# A nanobody against diphthamide biosynthesis protein 3

A proline wedged between two cysteines marked the site on the target, diphthamide biosynthesis protein 3 from Saccharomycetales. The structures and binding effects that follow were all inferred by computation, not observed.

The target: MVLYDEIDLEDMSFDSESNTFFYPCPCGDQFQVSVDKLMDDSADMHIAACPNCGLEVSVRFEPDYLYELTGRQPEAQSVPEEVYV

The starting nanobody: QVQLVESGGGLAQAGGSLRLSCAASGRISSSYDAAWFRQPPGKEREFVAAGRARTGRTYYADSVKGRFTISRDNAKNTVYLQMNSLKPEDTAVYYCAALEILDRGGRDYTVYWGQGTQVTVSS

Folding the sequences together gives this model.
């Protein structure tokens, strides 16, 4: 399948009520992808699809950007302990 | 303020060719995305082809891939659909669309539609 484009998540608009990112589709509807889908590590690629015409884009993002918007922090971000005070 | 006018439709024989034009009038940014859709008789409108202005990338529905080519002349604000090897199932009203995105987050955007041009392909 050939994708319409690859877009940055920072260029999508976020709706906190539905926890969904949106980007305009040339058909007049919007590509959309939920936070839950973006956090799903089982996918090779994160896809936002338009529900009206079925066009798809891949979504690039930095995990930190997503966590900042949703208020979640990566659990594995602990800094190794220094022996000094 | 922006109007899209399709032209170039008409009758063709199977195996023939047609070239559709979509001229944009009025003020539109030079970076609008273009697409073609079609509505076959008694069916819902379906995607045909799109061109992403930022990258120049094109995308085609599987049913037209290799036969149709979307292109653009920015100096004329005109988008084209070259349709080769036409089939009776290509019979439809063809619509062009232009997507103009005005901000980074995609909250401020407009989609313009043409009124459509009939393409009829006889066997």
């Amino acid at each position: 399948m050939v994708l319409y484009d690859e877009i940055d998540l920072e260029d999508m608009s976020f709706d906190s009520e539905s926890n969904t990112f949106f980007y305009p589709c040339p058909c007049g509807d919007q590509f959309q992808v939920s936070v839950d889908k973006l956090m799903d590590d089982s996918a090779d690629m994160h896809i936002a699809a338009c529900p009206n015409c079925g066009l798809e884009v891949s979504v690039r993002f930095e995990p930190d950007y997503l966590y900042e918007l949703t208020g979640r922090q990566p659990e594995a971000q602990s800094v190794p302990e220094e022996v000094y005070v | 303020q922006v109007q899209l006018v399709e032209s170039g439709g008409g009758l063709a024989q199977a195996g023939g060719s047609l070239r559709l034009s979509c001229a944009a009038s009025g003020r539109i940014s030079s970076s609008y995305d273009a697409a073609w859709f079609r509505q076959p008789p008694g069916k819902e409108r379906e995607f045909v082809a799109a061109g992403r202005a930022r990258t120049g990338r094109t995308y085609y529905a599987d049913s037209v891939k290799g036969r149709f080519t979307i292109s653009r002349d920015n100096a004329k604000n005109t988008v084209y659909l070259q349709m080769n090897s036409l089939k009776p199932e290509d019979t439809a009203v063809y619509y062009c669309a232009a997507l103009e995105i005005l901000d980074r987050g995609g909250r401020d955007y407009t989609v313009y539609w043409g009124q459509g041009t009939q393409v009829t392909v006889s066997s």

Numbering runs sequentially along each chain, without an antibody scheme. That proline, target Pro26, lay against binder Ala35, Phe37 and Leu99. The nanobody's second binding loop, CDR2, met target Tyr4 and Asp5, while CDR3 reached target Asp11, Ser13 and Pro24. Each trial changed the best nanobody so far, which we'll call the working design, and was compared with it.

## Thr55 to Phe, Arg104 to Tyr

We begin with binder Thr55, which grazed target Asp5, and Arg104, which formed a salt bridge with target Asp11. With Phe and Tyr in their places, the nanobody was predicted to bind worse.

Phe55 found no lasting contact, and Tyr104 only brushed the aspartate. Binder Arg52 and Arg54 also lost contacts, so a disturbed CDR2 may have contributed.

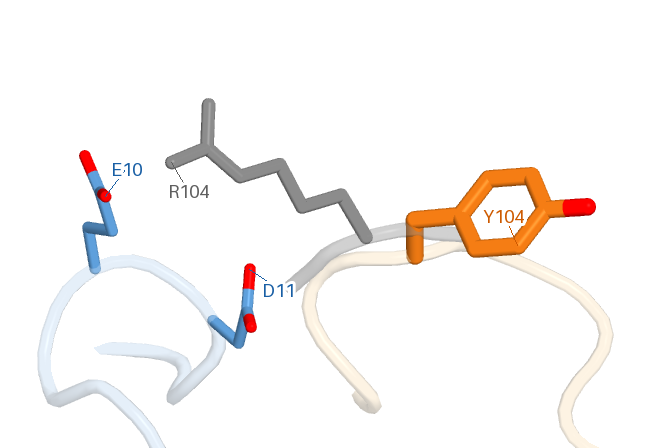
Arg104 to Tyr beside target Glu10 and Asp11, with the old side chain gray, the new one orange and target residues blue. The close-ups each come from a single predicted structure, whose polar contacts are dashed; only those that persist from model to model count as bonds in the text.

## Arg104 to Tyr, Arg107 to Thr

Arg104 again became Tyr, while Arg107, resting on target Ser13, became Thr. Predicted binding hardly moved.

Thr107 skimmed the serine, and this time Tyr104 lay against target Asp11 and Tyr23. Its ring may have made up for the missing salt bridge.

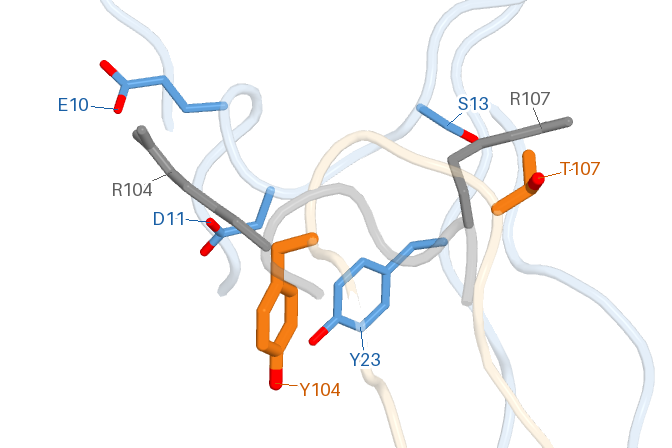
Arg104 to Tyr and Arg107 to Thr, near target Asp11, Ser13 and Tyr23.

## Gly106 to His, Tyr109 to Phe

Gly106, in faint contact with target Asp11 and Pro24, became His, and Tyr109, against the same proline, became Phe. The variant was predicted to bind about equally well.

His106 hydrogen-bonded to the backbone of target Asp11 and met Tyr23 and Pro24, while Phe109 added target Gln30. More contact brought no evident gain.

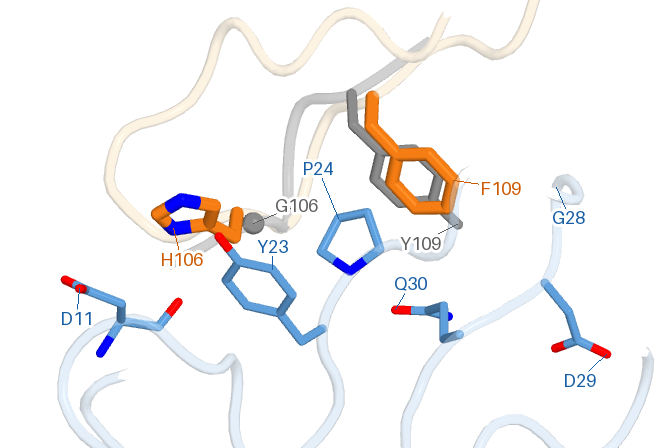
Gly106 to His and Tyr109 to Phe, near target Asp11, Pro24 and Gln30.

## Tyr109 to Phe, Val111 to Thr

Tyr109 to Phe returned with Val111 to Thr, at positions resting on target Pro24 and Gly28 respectively. This pair was predicted to bind better, and both changes entered the working design.

Phe109 again added target Gln30, and Thr111 stayed against the glycine. A small polar side chain may suit that exposed backbone, but the contacts left the gain unexplained, especially as binder Asp33 and Arg54 lost polar bonds.

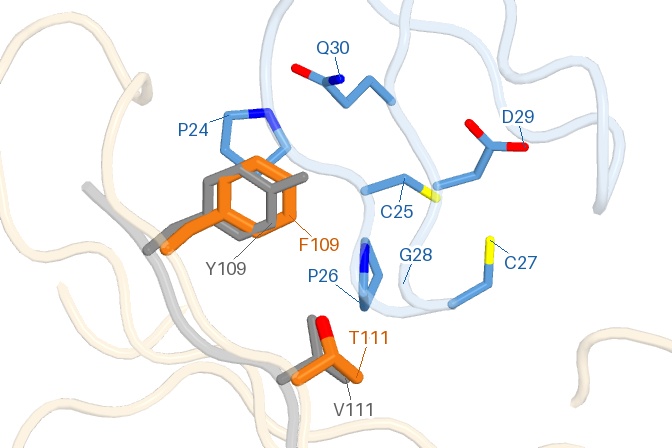
Tyr109 to Phe and Val111 to Thr, along target Pro24 through Gln30.

## Ala50 to Val, Leu99 to Tyr

Ala50, against target Tyr4, became Val, and Leu99, against target Pro24 and Pro26, became Tyr. The result was predicted to bind far worse.

No reliable arrangement of the complex emerged. Both side chains had grown, so crowding was plausible at either.

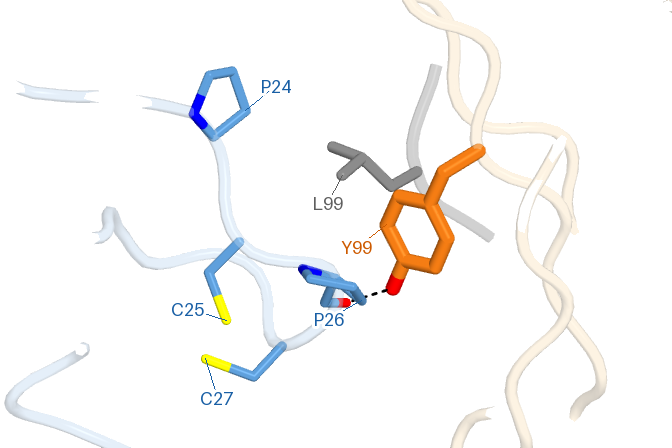
Leu99 to Tyr beside target Pro24 through Cys27.

## Tyr59 to Phe, Phe109 to Tyr

Binder Tyr59 lay on target Tyr4 and Asp5, hydrogen-bonding to the former's backbone. It became Phe, while Phe109, on target Pro24 and Gln30, reverted to Tyr. Predicted binding stayed level.

Both rings kept their packing, so the lost hydrogen bond seemed dispensable. The result also hinted that Thr111 lay behind the earlier gain, though no variant isolated it.

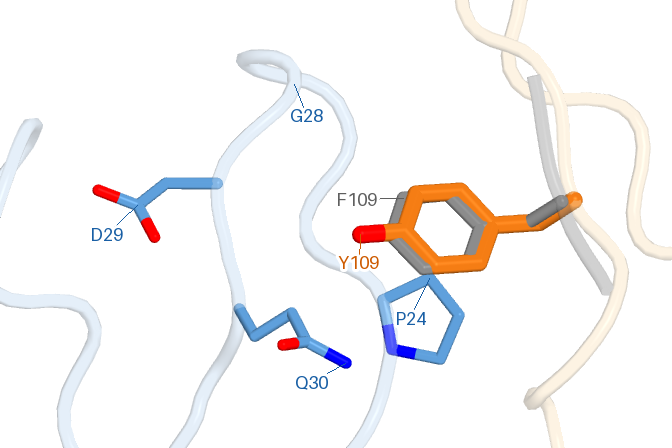
Phe109 to Tyr beside target Pro24 and Gln30.

## Arg52 to Met, Ala97 to Tyr

Binder Arg52 had three partners on the target: it leaned on Tyr4, formed a salt bridge with Asp5 and hydrogen-bonded to Tyr23. It became Met, and Ala97, just reaching target Pro26, became Tyr. Together they gave a nanobody predicted to bind far worse.

Its placement was uncertain. Lost charge, added bulk or both could have been responsible.

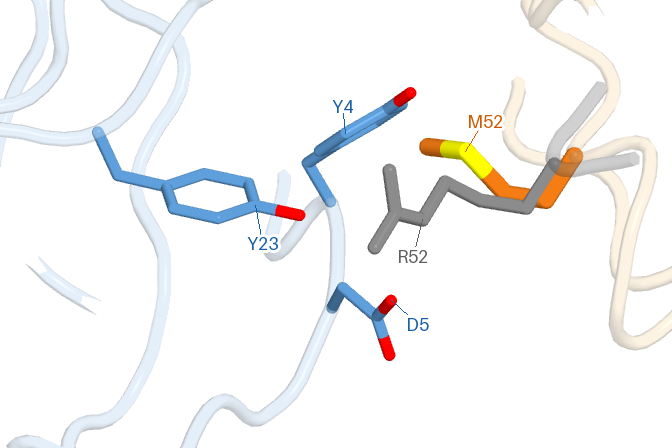
Arg52 to Met, laid onto the earlier design's pose, near target Tyr4, Asp5 and Tyr23.

## Arg52 to Gln, Thr111 to Asn

Here Arg52, with those same partners, became Gln, and Thr111, on target Gly28, became Asn. This version was predicted to bind worse.

Gln52 hydrogen-bonded to target Asp5, and Asn111 to the backbone of target Cys25 and Pro26. Those bonds perhaps could not replace arginine's charge and its reach to both tyrosines.

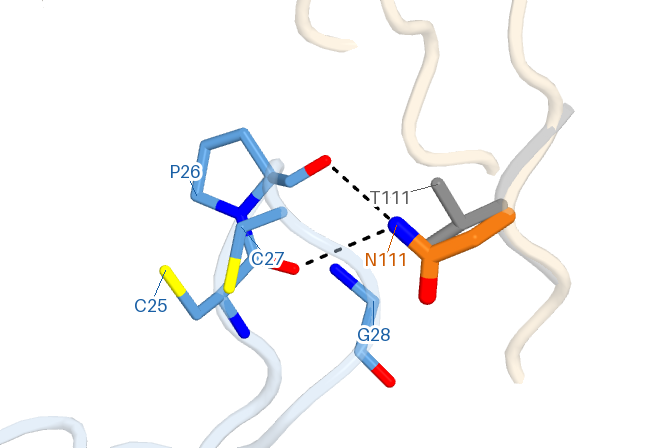
Thr111 to Asn beside target Cys25 through Gly28.

## Arg52 to Met, Arg54 to Tyr

Arg52, paired with target Asp5, became Met, while Arg54, by now only grazing that aspartate, became Tyr. The prediction was for worse binding.

The complex could not be modelled with confidence. Removing two positive charges near an acidic residue offered a likely reason.

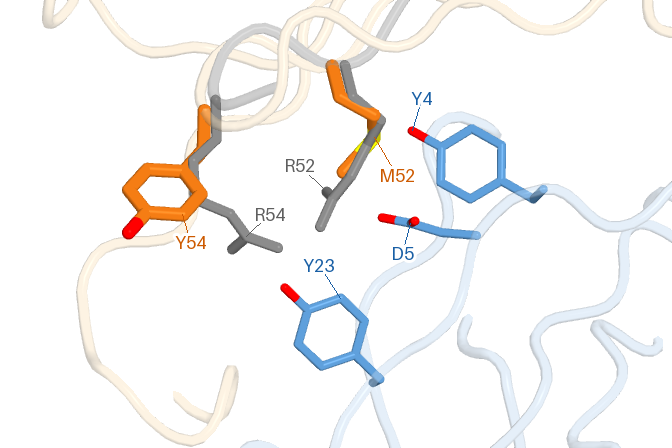
Arg52 to Met and Arg54 to Tyr, near target Tyr4, Asp5 and Tyr23.

## Arg52 to Met, Leu99 to Asn

Arg52 to Met, at target Asp5, next came with Leu99 to Asn, at target Pro24 and Pro26. The nanobody was predicted to bind far worse.

No trustworthy pose appeared. Besides the lost charge, a polar amide probably suited the proline rings less well than leucine had.

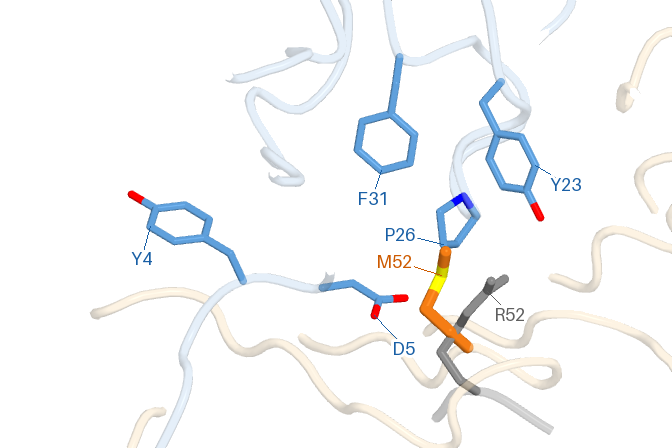
Arg52 to Met near target Tyr4, Asp5 and Tyr23.

## Arg52 to Gln, Gly106 to Val

Gln again replaced Arg52 at target Asp5, and Val replaced Gly106, which skimmed target Asp11, Pro24 and Gln30. This combination was predicted to bind worse.

Val106 settled on target Tyr23 and Pro24, and Gln52 met target Tyr4 and Asp5. The salt bridges from binder positions 52 and 104 were both gone, which may explain the decline.

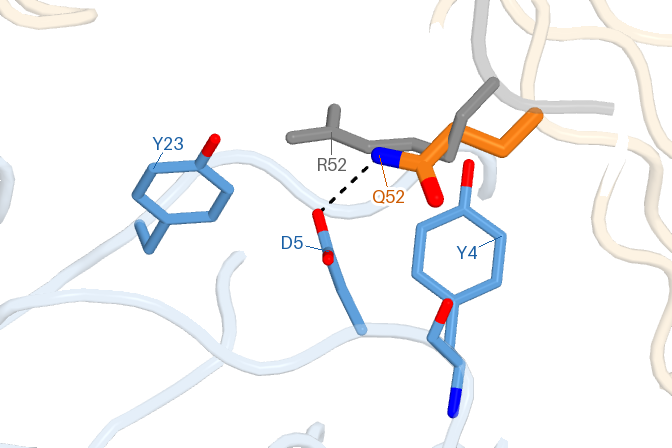
Arg52 to Gln near target Tyr4, Asp5 and Tyr23.

## Tyr59 to Asn, Gly106 to Ser

Tyr59, on target Tyr4 and Asp5, became Asn, and the lightly engaged Gly106 became Ser. Little changed in predicted binding.

Asn59 hydrogen-bonded to the backbone of target Leu3 and still met Tyr4, while Ser106 made only glancing contact. Position 59 apparently did not need a ring.

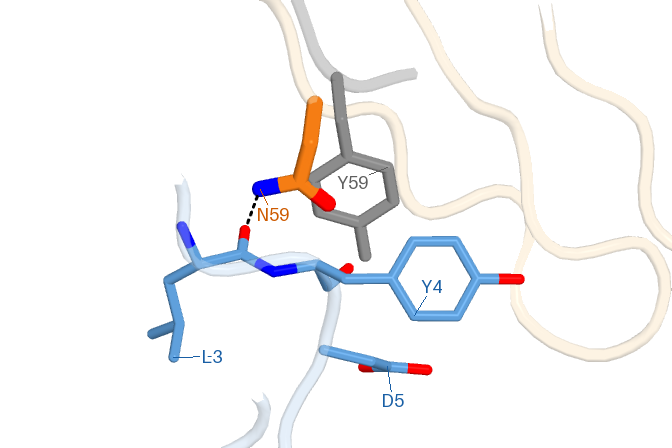
Tyr59 to Asn beside target Leu3, Tyr4 and Asp5.

## Ala50 to Glu, Leu99 to Phe

Ala50, on target Tyr4, became Glu, and Leu99, on the target's two prolines, became Phe. Far worse binding was predicted.

Without a dependable pose, we can only suspect a buried charge at 50 or an oversized ring at 99.

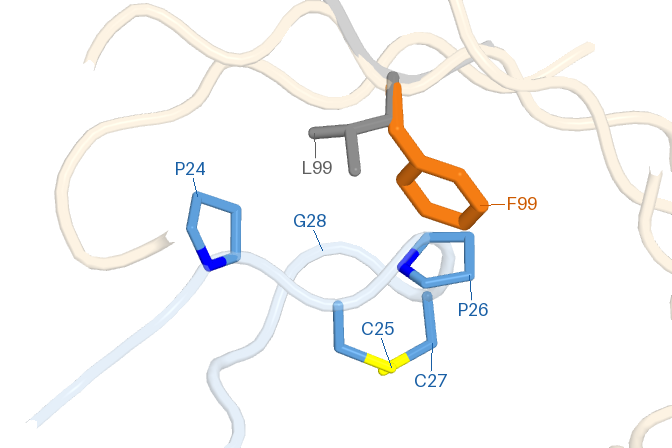
Leu99 to Phe, laid onto the earlier design's pose, beside target Pro24 through Gly28.

## Arg52 to Pro, Thr111 to Ile

Pro replaced Arg52, the partner of target Asp5, and Ile replaced Thr111 on target Gly28. The variant was predicted to bind far worse.

Its position on the target was unresolved. Proline removed the charge and may have distorted CDR2, while isoleucine gave up a possibly useful hydroxyl.

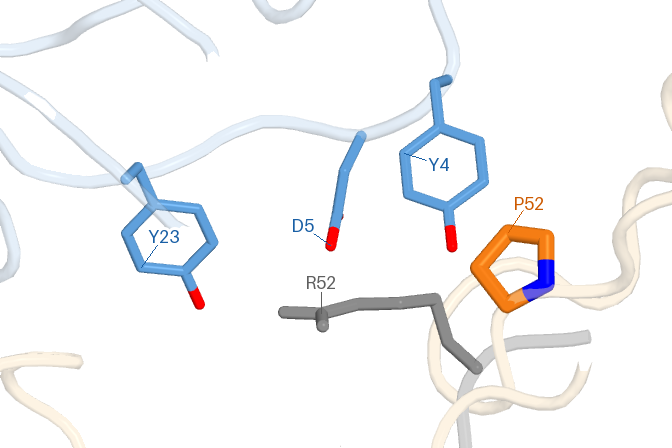
Arg52 to Pro near target Tyr4, Asp5 and Tyr23.

## Tyr59 to Val, Gly105 to Asn

Tyr59, on target Tyr4 and Asp5, became Val. Gly105, hydrogen-bonded backbone to backbone with target Ser13, became Asn. This nanobody was predicted to bind far better and became the working design.

Asn105 kept that bond, rested on the serine and added hydrogen bonds to the backbone of target Glu10 and Met12. Val59 stayed on target Tyr4, and binder Arg57 gained bonds to the backbone of target Leu3 and Tyr4. The amide may have anchored CDR3 while the smaller valine made room for Arg57, but their contributions were not separated.

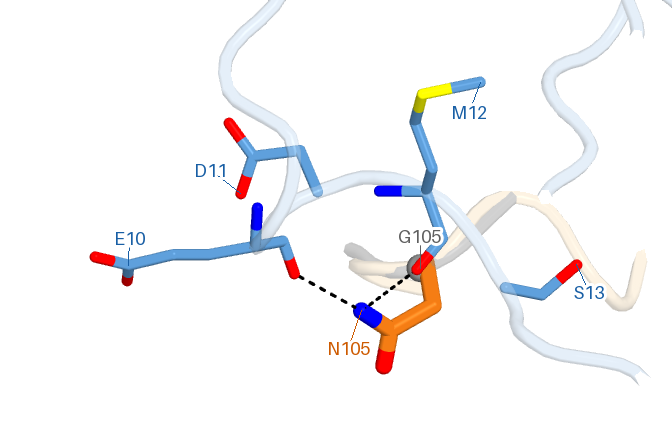
Gly105 to Asn beside target Glu10 through Ser13.

## Ala50 to Val, Thr111 to Asn

Ala50, against target Tyr4, became Val, and Thr111, against target Gly28, became Asn. The pair was predicted to bind far worse.

Val50 additionally reached target Pro26, and Asn111 hydrogen-bonded to that proline's backbone. Yet binder Asn105 lost its bond to target Met12 and its packing on Ser13. Extra bulk may have shifted the nanobody's seating.

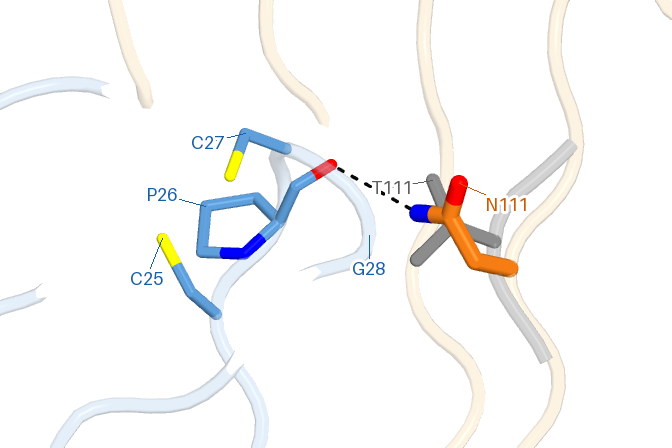
Thr111 to Asn beside target Cys25 through Gly28.

## Gly106 to His, Arg107 to Ala

Gly106, still brushing target Asp11, Pro24 and Gln30, became His, and Arg107, on target Ser13, became Ala. Predicted binding was essentially unchanged.

His106 engaged target Asp11, Tyr23 and Pro24, but Ala107 scarcely reached the serine and binder Asn105 lost its bond to target Glu10. Gains and losses may have cancelled.

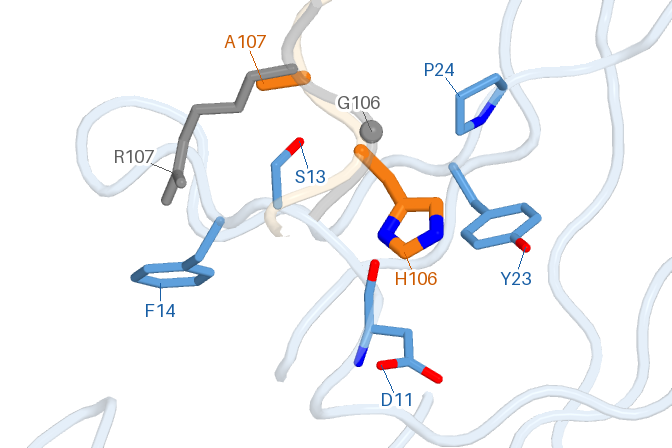
Gly106 to His and Arg107 to Ala, near target Asp11, Ser13, Tyr23 and Pro24.

## Ser31 to Thr, Gly106 to His

Ser31, with no stable target contact, became Thr, and the loosely touching Gly106 again became His. The nanobody was predicted to bind much as before.

Thr31 stayed unengaged. His106 made its familiar contacts, perhaps offset by binder Asn105 losing its bonds to target Glu10 and Met12.

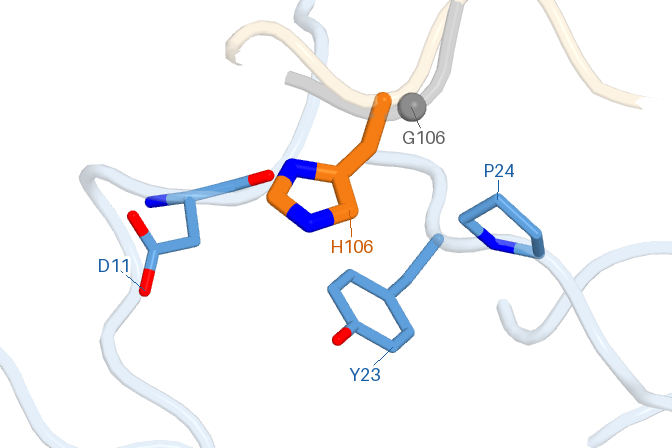
Gly106 to His near target Asp11, Tyr23 and Pro24.

## The final design and what the predictions favored

The best design carried Tyr59 to Val, Gly105 to Asn, Tyr109 to Phe and Val111 to Thr. It was predicted to bind far better than the start, with a confidently modelled interface.

Its sequence: QVQLVESGGGLAQAGGSLRLSCAASGRISSSYDAAWFRQPPGKEREFVAAGRARTGRTVYADSVKGRFTISRDNAKNTVYLQMNSLKPEDTAVYYCAALEILDRNGRDFTTYWGQGTQVTVSS

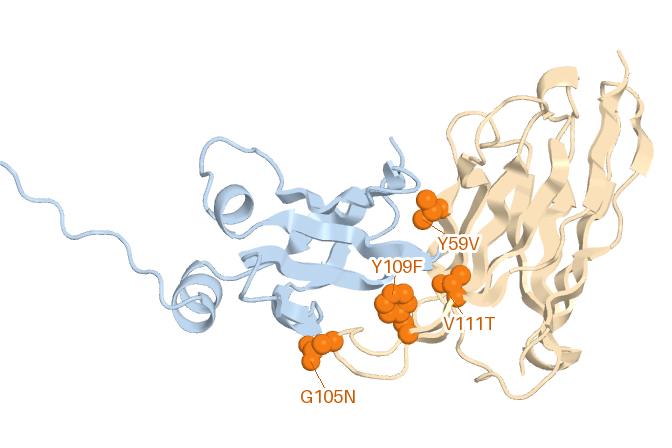
The final complex, target pale blue and binder pale orange, with side chains that differ from the start as orange spheres.

The predictions favored a close hydrophobic fit over target Pro24, Pro26 and Cys27, supplied by binder Ala35, Phe37, Leu99, Ile101, Trp113 and Phe or Tyr at 109, with a small Thr111 beside target Gly28. Around target Tyr4 and Asp5, they favored a tiny Ala50 and long, positive arginines at 52 and 57. The largest gain paired a compact Val59 with Asn105, whose amide reached exposed target backbone.

They argued against replacing Arg52, enlarging Ala50, making Leu99 aromatic or polar, or putting Asn or Ile at 111. Every such variant was predicted to bind worse, although each carried a second change. Extra contacts at 106 brought no predicted gain, so what this target appeared to reward was added backbone hydrogen bonding that left the central packing and the salt bridge to its Asp5 intact.